Designing an antibody Fv against the mRNA interferase RelE/StbE

The target is the bacterial mRNA interferase RelE/StbE: MTYSISIKRSAAKSLENIPKPDRLRIIEAIDFLRENSSAGSVLKGEFSGLRRIRVGMYRVVYEVQDTQLTILIVRIGHRRGVYR

The starting antibody Fv, numbered sequentially along each chain: VH: DVQLQESGPSLVKPSQTLSLTCSVTGDFYGLGYWSWIRKFPGNRLEYMGYVLLSWWQIYNPSLKSRISITRDTSKNQYYLDLNSVTTEDTATYYCANHLGKYWGQGTLVTVSA VL: DIVLTQSPATLSVTPGNSVSLSCRASQSVSDSLHWYQQKSHESPRLLIKYASILLSGIPSRFRGRGRGTRFRLSINSVETEDFGMYFCQQLFSYPDTFGGGTKLEIK

Backbone model:
Amino acid sequence: MTYSISIKRSAAKSLENIPKPDRLRIIEAIDFLRENSSAGSVLKGEFSGLRRIRVGMYRVVYEVQDTQLTILIVRIGHRRGVYR
Amino acid sequence: DVQLQESGPSLVKPSQTLSLTCSVTGDFYGLGYWSWIRKFPGNRLEYMGYVLLSWWQIYNPSLKSRISITRDTSKNQYYLDLNSVTTEDTATYYCANHLGKYWGQGTLVTVSA
Amino acid sequence: DIVLTQSPATLSVTPGNSVSLSCRASQSVSDSLHWYQQKSHESPRLLIKYASILLSGIPSRFRGRGRGTRFRLSINSVETEDFGMYFCQQLFSYPDTFGGGTKLEIK
């Protein structure tokens, strides 16, 4: 089952500031989720309902919207700052 | 599976705009970087630029004032416009994804008076 | 711009022998370097991504190595279908750049 990708504007802006080599790996990892929506770890607490994948020093936080067959990218950032 | 196909004119006059279309079959709904690359006579390859998310374009600085890359997801197409061409823009033009895994066949565009 | 210098420009080889192609970057590109094969009248074909990762469907006789400024593409026991042009591409810094290519031809 193949999902569409949607990305919040704030996450897209974060991606612009990431060095190109890391940005390319992050994009590849996000595209992987389209056929592997459960690949990320389930988050709990204040991030309940979201998942996360790790790409080097960066994290991608996303929501799987099964009704819409959509993966919404909520946050992208360095591991030290993505949870703010 | 993704397949790409370039279309557009093979001959363009100097000072005109070169306009090409890349038609994409298969997965067009991902983030995908959709790129244009050209090969000059003499086997020199130049990365022209790409479009991401239908609105985020990144262009080779050498082409920045002349180039536009745009995307239409409703038609599964993305486009190259190169303004004010000269004979030095004669090349084979390829559309490709950013990873370089999928390439179109290439289309030769000659700029000649 | 990061300049990629490929050597040799032409490499003549008898099928069955092994070859190594060089790509040198004017500054470090870490492992952000791809290798392509292009035969006459065909589109480039990605062989190796990120210096050393072999794409699915590419024969195991192809091997990439390197990091930083020095990269090599090896072909163990060259086959007749391997003849053609080989290009390296750096994806580390914008704009992406390509090497001038190495022509692999039959001896």

All structures and outcomes described here are computed predictions, plausible but unconfirmed by measurement.

What does heavy-chain G30V do to the starting design? The glycine, in CDR-H1, only grazes target I5, D31 and R34. The substitution is predicted to be helpful. Valine rests against I5, probably supplying nonpolar contact that glycine, with no side chain, cannot offer. This design becomes the running best.

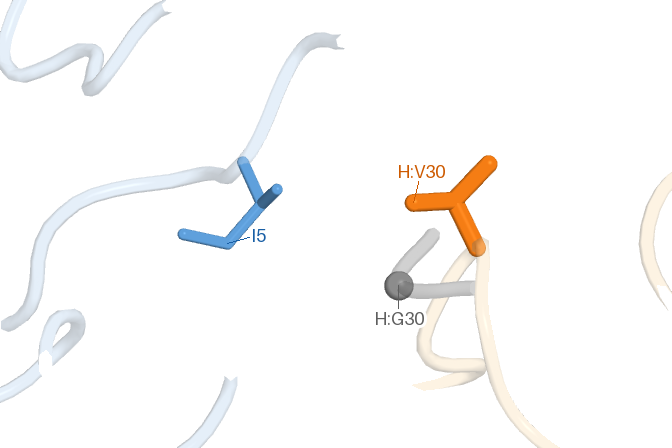
Heavy-chain G30V beside target I5, with the old residue in gray, the new one in orange and the target in blue. These views use one predicted model apiece and draw its polar contacts as dashes; the text counts only contacts that most of the models share.

How does heavy-chain W55H fare? This CDR-H2 tryptophan lies against target A12 and hydrogen-bonds to E16. The change is predicted to be very harmful, and the variant has no reliable bound pose. Histidine can also donate a hydrogen bond, but it may lack the reach and broad surface of tryptophan. W55 stays.

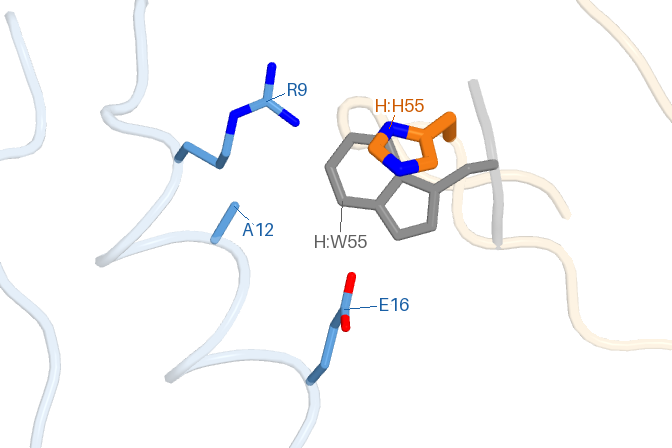
Heavy-chain W55H with target R9, A12 and E16.

What happens with heavy-chain L99Q, in CDR-H3, where leucine contacts target L24 and E28? A strongly harmful effect is predicted. No dependable binding arrangement emerges, so there are no new contacts to inspect. A polar amide is likely a poor partner for L24 and the hydrocarbon stem of E28, and the leucine is kept.

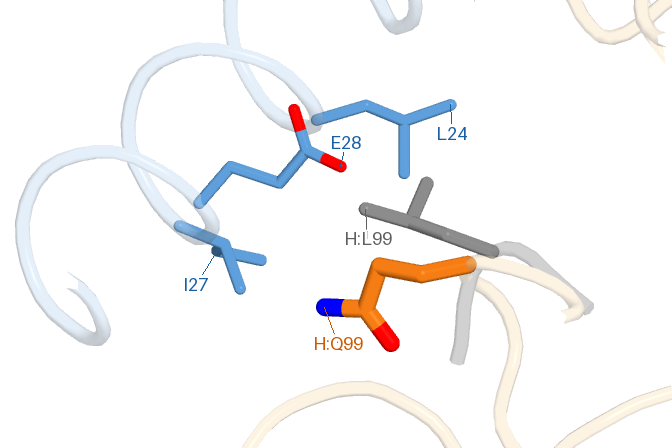
Heavy-chain L99Q, overlaid on the earlier pose, with target L24, I27 and E28.

What is the effect of heavy-chain D27F? The CDR-H1 aspartate forms a salt bridge with target R34. The swap is predicted to be harmless, leaving the design about level with the running best. Phenylalanine lies against the same arginine, and since aromatic rings pair well with arginine, this contact may make up for the lost charge pair. With no clear gain, D27 remains.

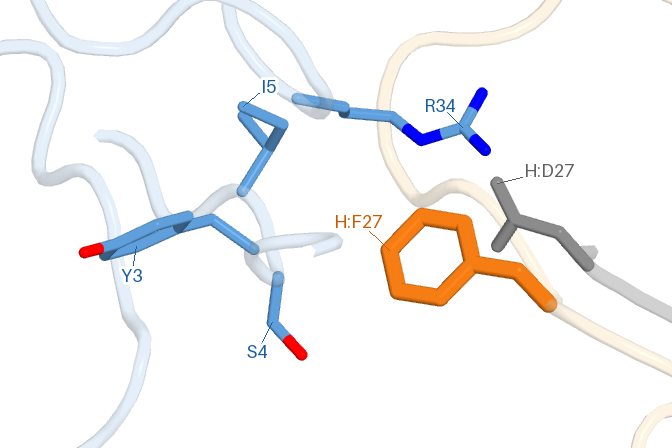
Heavy-chain D27F with target Y3, S4, I5 and R34.

Where does light-chain Y50S lead? The tyrosine, in CDR-L2, leans on target R25. Its replacement is predicted to be severely harmful, and the antibody can no longer be placed on the target with confidence. Serine retains a hydroxyl but has no ring to cover the long arginine side chain, which may be the explanation. The running best is unchanged.

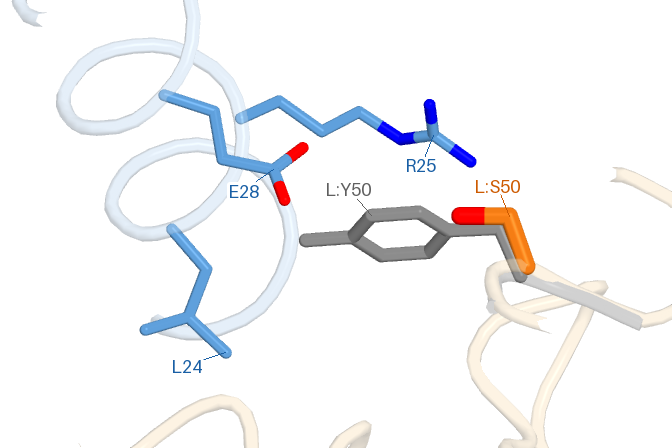
Light-chain Y50S, overlaid on the earlier pose, with target L24, R25 and E28.

What comes of heavy-chain Y29R? This CDR-H1 tyrosine contacts target I5 and D31 and hydrogen-bonds to the backbone at target I27 and D31. Arginine here is predicted to be harmful. It touches target T2 instead and keeps none of those interactions. A flexible, charged side chain seems unable to fill the place of a rigid ring tipped with a hydroxyl, so Y29 is retained.

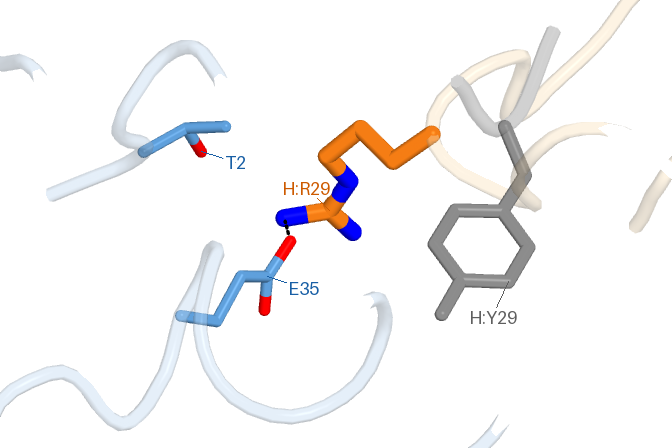
Heavy-chain Y29R with target T2 and E35.

How does heavy-chain W55F compare with the running best, whose tryptophan touches target A12 and hydrogen-bonds to E16? It is predicted to be very harmful and yields no trustworthy pose. Neither the polar ring of histidine nor the nonpolar ring of phenylalanine serves here. The position probably needs tryptophan's larger double ring, perhaps along with its hydrogen-bond donor, and W55 is kept.

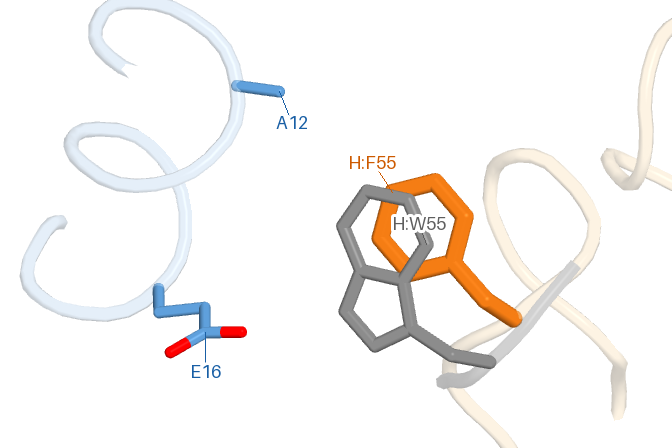
Heavy-chain W55F, overlaid on the earlier pose, with target A12 and E16.

What follows from light-chain L91D, at a CDR-L3 leucine that sits against target L24? The prediction is that it is highly harmful, with the bound pose left uncertain. Although the positive target K20 is nearby, aspartate would presumably trade a leucine-to-leucine contact for a polar group poorly solvated beside a greasy surface. The substitution is dropped.

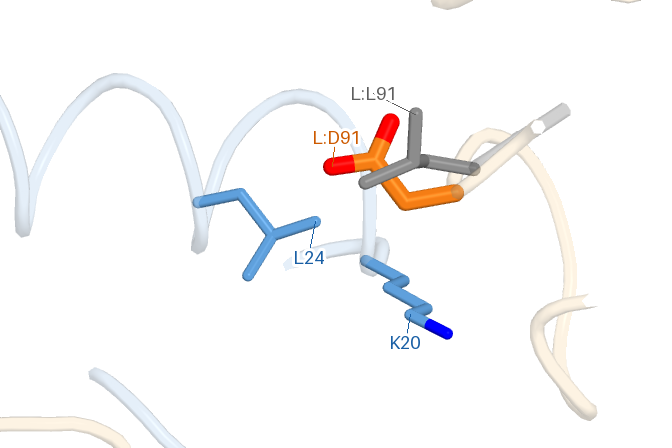
Light-chain L91D with target K20 and L24.

What about heavy-chain W34H + light-chain L55M? Neither old residue, in CDR-H1 and CDR-L2 respectively, touches the target consistently. Together the substitutions are predicted to be helpful. The new residues make no lasting target contact either, but heavy-chain Y29 now reaches target I30, light-chain Y50 reaches E28, and light-chain L91 gains a backbone hydrogen bond with K20. The loops may have settled differently, though the contacts do not show how, and neither substitution can be credited alone. Both enter the running best.

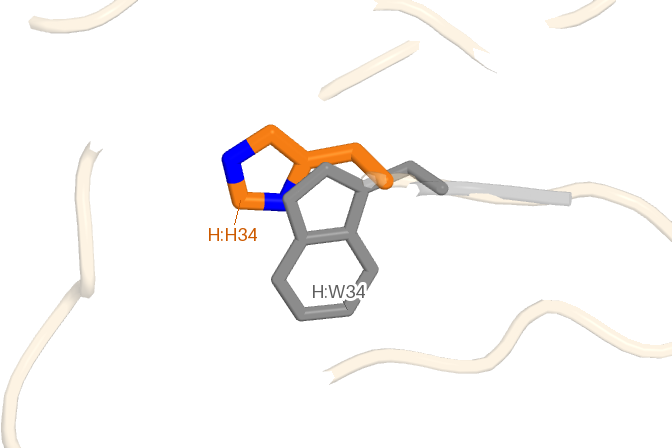
Heavy-chain W34H, with no target residue near enough to be drawn.

What does light-chain Y94F change? This CDR-L3 tyrosine lies along target K20 and hydrogen-bonds to R23. Removing its hydroxyl is predicted to be harmless, with about the same result as the running best. Phenylalanine loses the hydrogen bond and only brushes K20, suggesting that the tyrosine's contacts contribute little. The substitution is not carried forward.

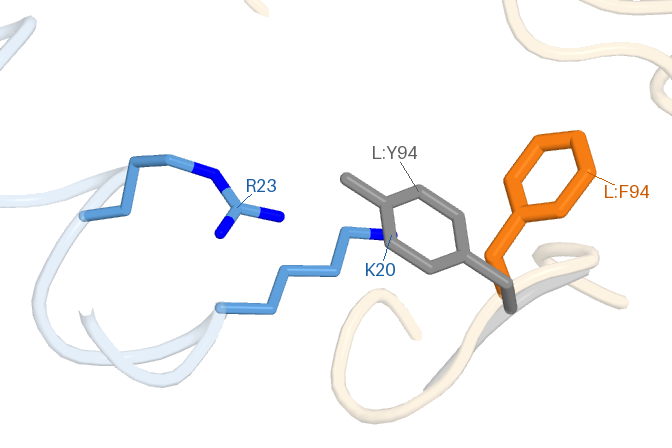
Light-chain Y94F with target K20 and R23.

How does the design respond to heavy-chain V30F + light-chain L91Q? The valine contacts target I5, while the leucine contacts L24 and has a backbone hydrogen bond with K20. The pair is predicted to be very harmful, leaving no convincing pose. Glutamine, like aspartate before it, would put a polar group against target L24, but phenylalanine might also be too bulky beside I5. This trial cannot separate the two effects, and neither substitution is kept.

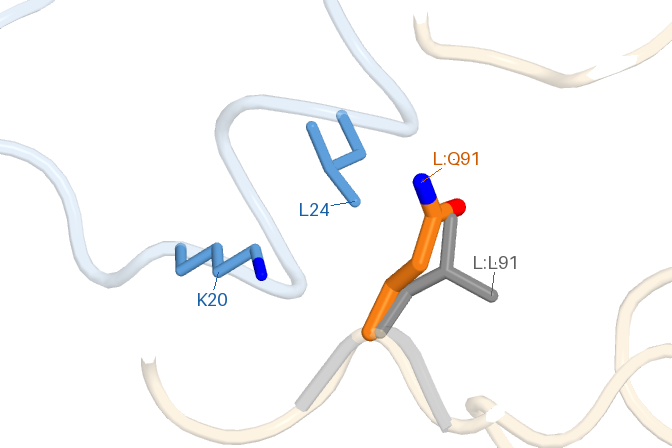
Light-chain L91Q, overlaid on the earlier pose, with target K20 and L24.

What results from heavy-chain Y29Q + H98N? The tyrosine now nestles among target I5, I27, I30, D31 and R34, with its hydrogen bonds to the target backbone, and the CDR-H3 histidine hydrogen-bonds to target D31. The combination is predicted to be harmful. Glutamine manages only a hydrogen bond to target D31, asparagine has no stable contact, and heavy-chain V30 loses touch with I5. Loss of the ring is a plausible cause, given heavy-chain Y29R, but H98N may contribute too. Both are set aside.

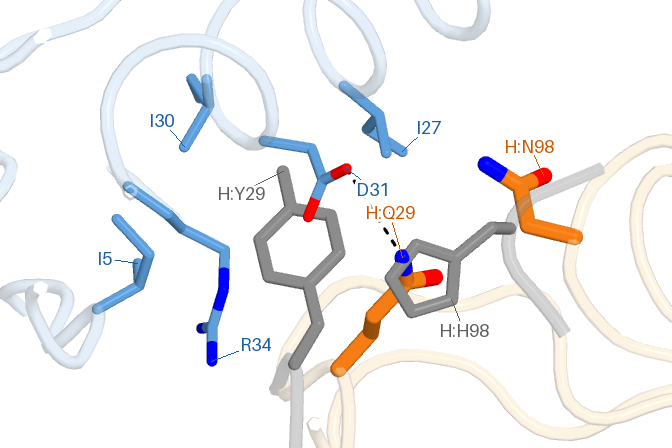
Heavy-chain Y29Q + H98N with target I5, I27, I30, D31 and R34.

What does heavy-chain W56K bring to CDR-H2, where tryptophan spans target L15, E16 and R23? It is predicted to be harmful. Lysine hardly reaches E16 despite their opposite charges. Heavy-chain Y50 gains a hydrogen bond to R23 and heavy-chain L52 meets E16, but heavy-chain Y29 loses its hold on target I27 and I30. The broad ring probably helps seat the antibody in a way that a slender lysine cannot. W56 stays.

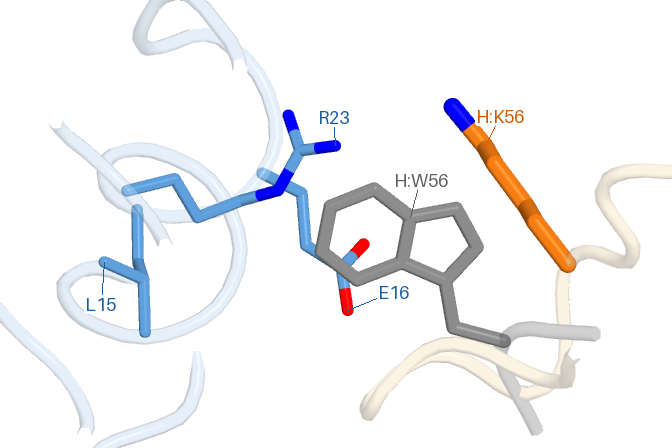
Heavy-chain W56K with target L15, E16 and R23.

How does light-chain F92Y turn out, at a CDR-L3 ring that rests on target P21? The added hydroxyl is predicted to be harmless, making no real difference. Tyrosine rests on the same proline, so the ring likely does the work in either case. The running best keeps F92.

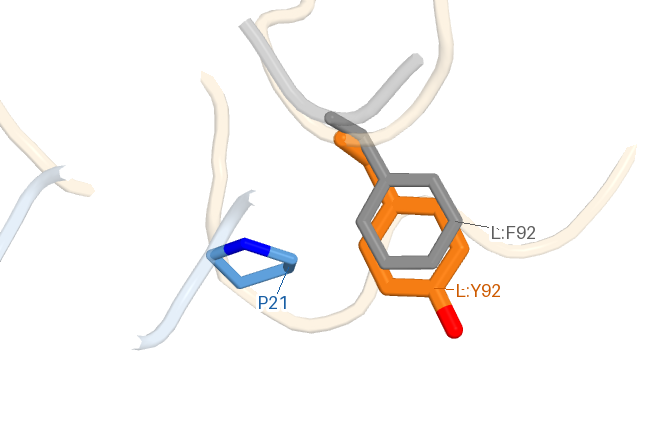
Light-chain F92Y with target P21.

What is the outcome of light-chain Y94D, replacing the tyrosine that contacts target K20 and hydrogen-bonds to R23? This substitution is predicted to be very helpful. Aspartate stays against K20 and forms a salt bridge with it, although the bond to R23 and the backbone bond between light-chain L91 and K20 disappear. Since phenylalanine made little difference here, the gain probably comes from placing a negative charge by the lysine. The variant becomes the running best.

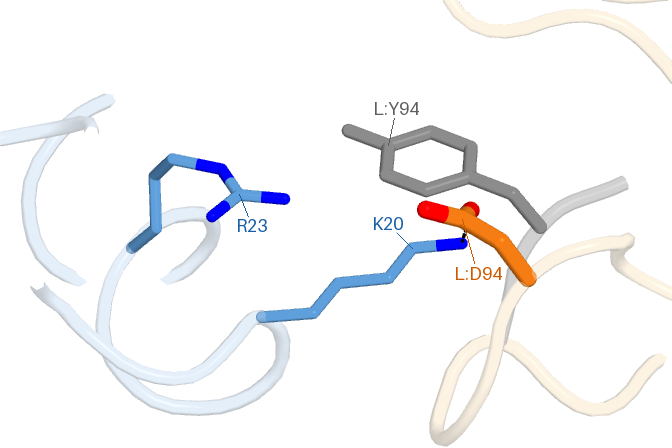
Light-chain Y94D with target K20 and R23.

What happens under heavy-chain Y29L? The tyrosine still contacts target I5, I27, I30, D31 and R34 and hydrogen-bonds to the target backbone. Leucine is predicted to be harmful. It merely skims target D31 and R34, and heavy-chain F28 loses its backbone hydrogen bond with R34, while heavy-chain W55 regains contact with A12. Charged, polar and aliphatic replacements have all given up most of the tyrosine's contacts, suggesting that the site needs its particular shape and perhaps its hydroxyl. Y29 is kept.

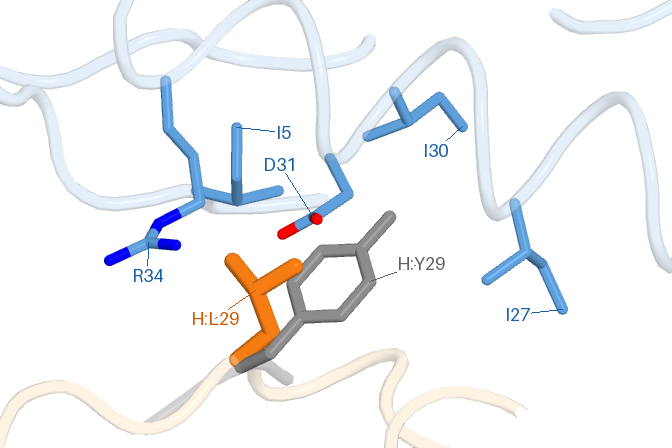
Heavy-chain Y29L with target I5, I27, I30, D31 and R34.

What do heavy-chain Y33Q + light-chain D31N do? The CDR-H1 tyrosine covers target L24 and I27, and the CDR-L1 aspartate forms a salt bridge with target R25. A harmful effect is predicted for the pair. Glutamine makes only glancing contact with R23, L24 and I27, asparagine finds no steady partner, and heavy-chain F28 again loses its backbone bond with R34. Lost nonpolar cover, the lost charge pair or both could be responsible. Neither substitution is adopted.

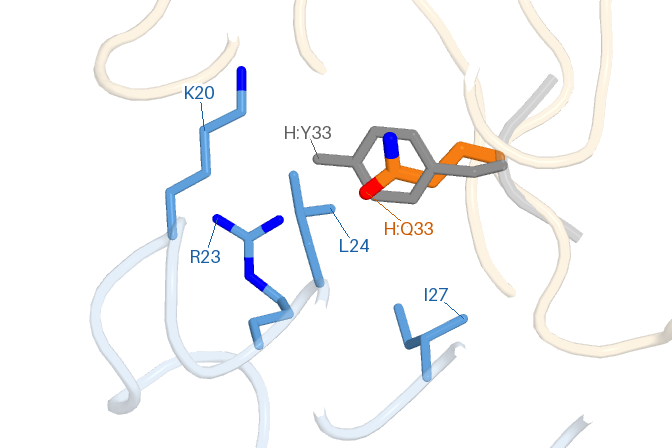
Heavy-chain Y33Q with target K20, R23, L24 and I27.

The best design overall carries heavy-chain G30V + W34H and light-chain L55M + Y94D. It is predicted to be far better than the start, and its interface is modelled with confidence.

Its sequence is: VH: DVQLQESGPSLVKPSQTLSLTCSVTGDFYVLGYHSWIRKFPGNRLEYMGYVLLSWWQIYNPSLKSRISITRDTSKNQYYLDLNSVTTEDTATYYCANHLGKYWGQGTLVTVSA VL: DIVLTQSPATLSVTPGNSVSLSCRASQSVSDSLHWYQQKSHESPRLLIKYASILMSGIPSRFRGRGRGTRFRLSINSVETEDFGMYFCQQLFSDPDTFGGGTKLEIK

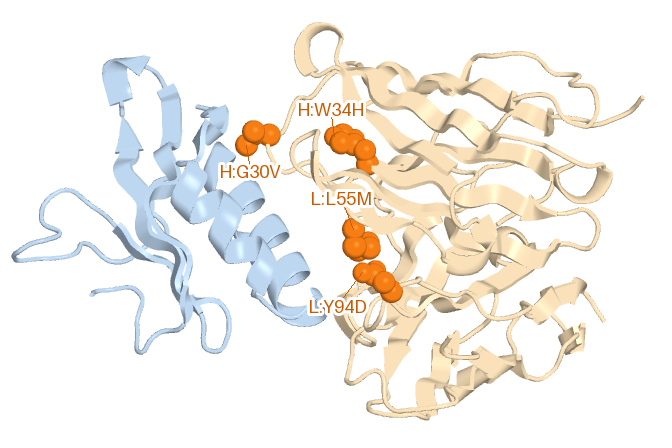
The whole final complex, with the target in pale blue, the antibody in pale orange and the side chains that differ from the start as orange spheres.

Against this target, the predictions favor nonpolar and aromatic side chains over the helical face and the neighboring strand. Heavy-chain Y29 sits among target I5, I27 and I30 while hydrogen-bonding to the backbone, with a modest hydrophobic residue, heavy-chain V30, also against I5. Target L24 is best met by leucines at heavy-chain 99 and light-chain 91, with heavy-chain Y33 alongside, though that tyrosine was never changed alone. Large rings are favored at heavy-chain W55 and W56 around target E16 and at light-chain Y50 against R25, while either phenylalanine or tyrosine at light-chain 92 suits P21.

Around this core, the predictions favor complementary charge, most clearly light-chain D94, which joins light-chain D96 at target K20. Light-chain D31 pairs with target R25 and light-chain K49 with E28, although their separate value is untested, and target R34 accepts either aspartate or phenylalanine at heavy-chain 27. The changes to avoid are shrinking the tryptophans or light-chain Y50, replacing heavy-chain Y29, and putting polar groups against target L24. A nearby opposite charge does not appear to justify giving up a well-seated ring or leucine.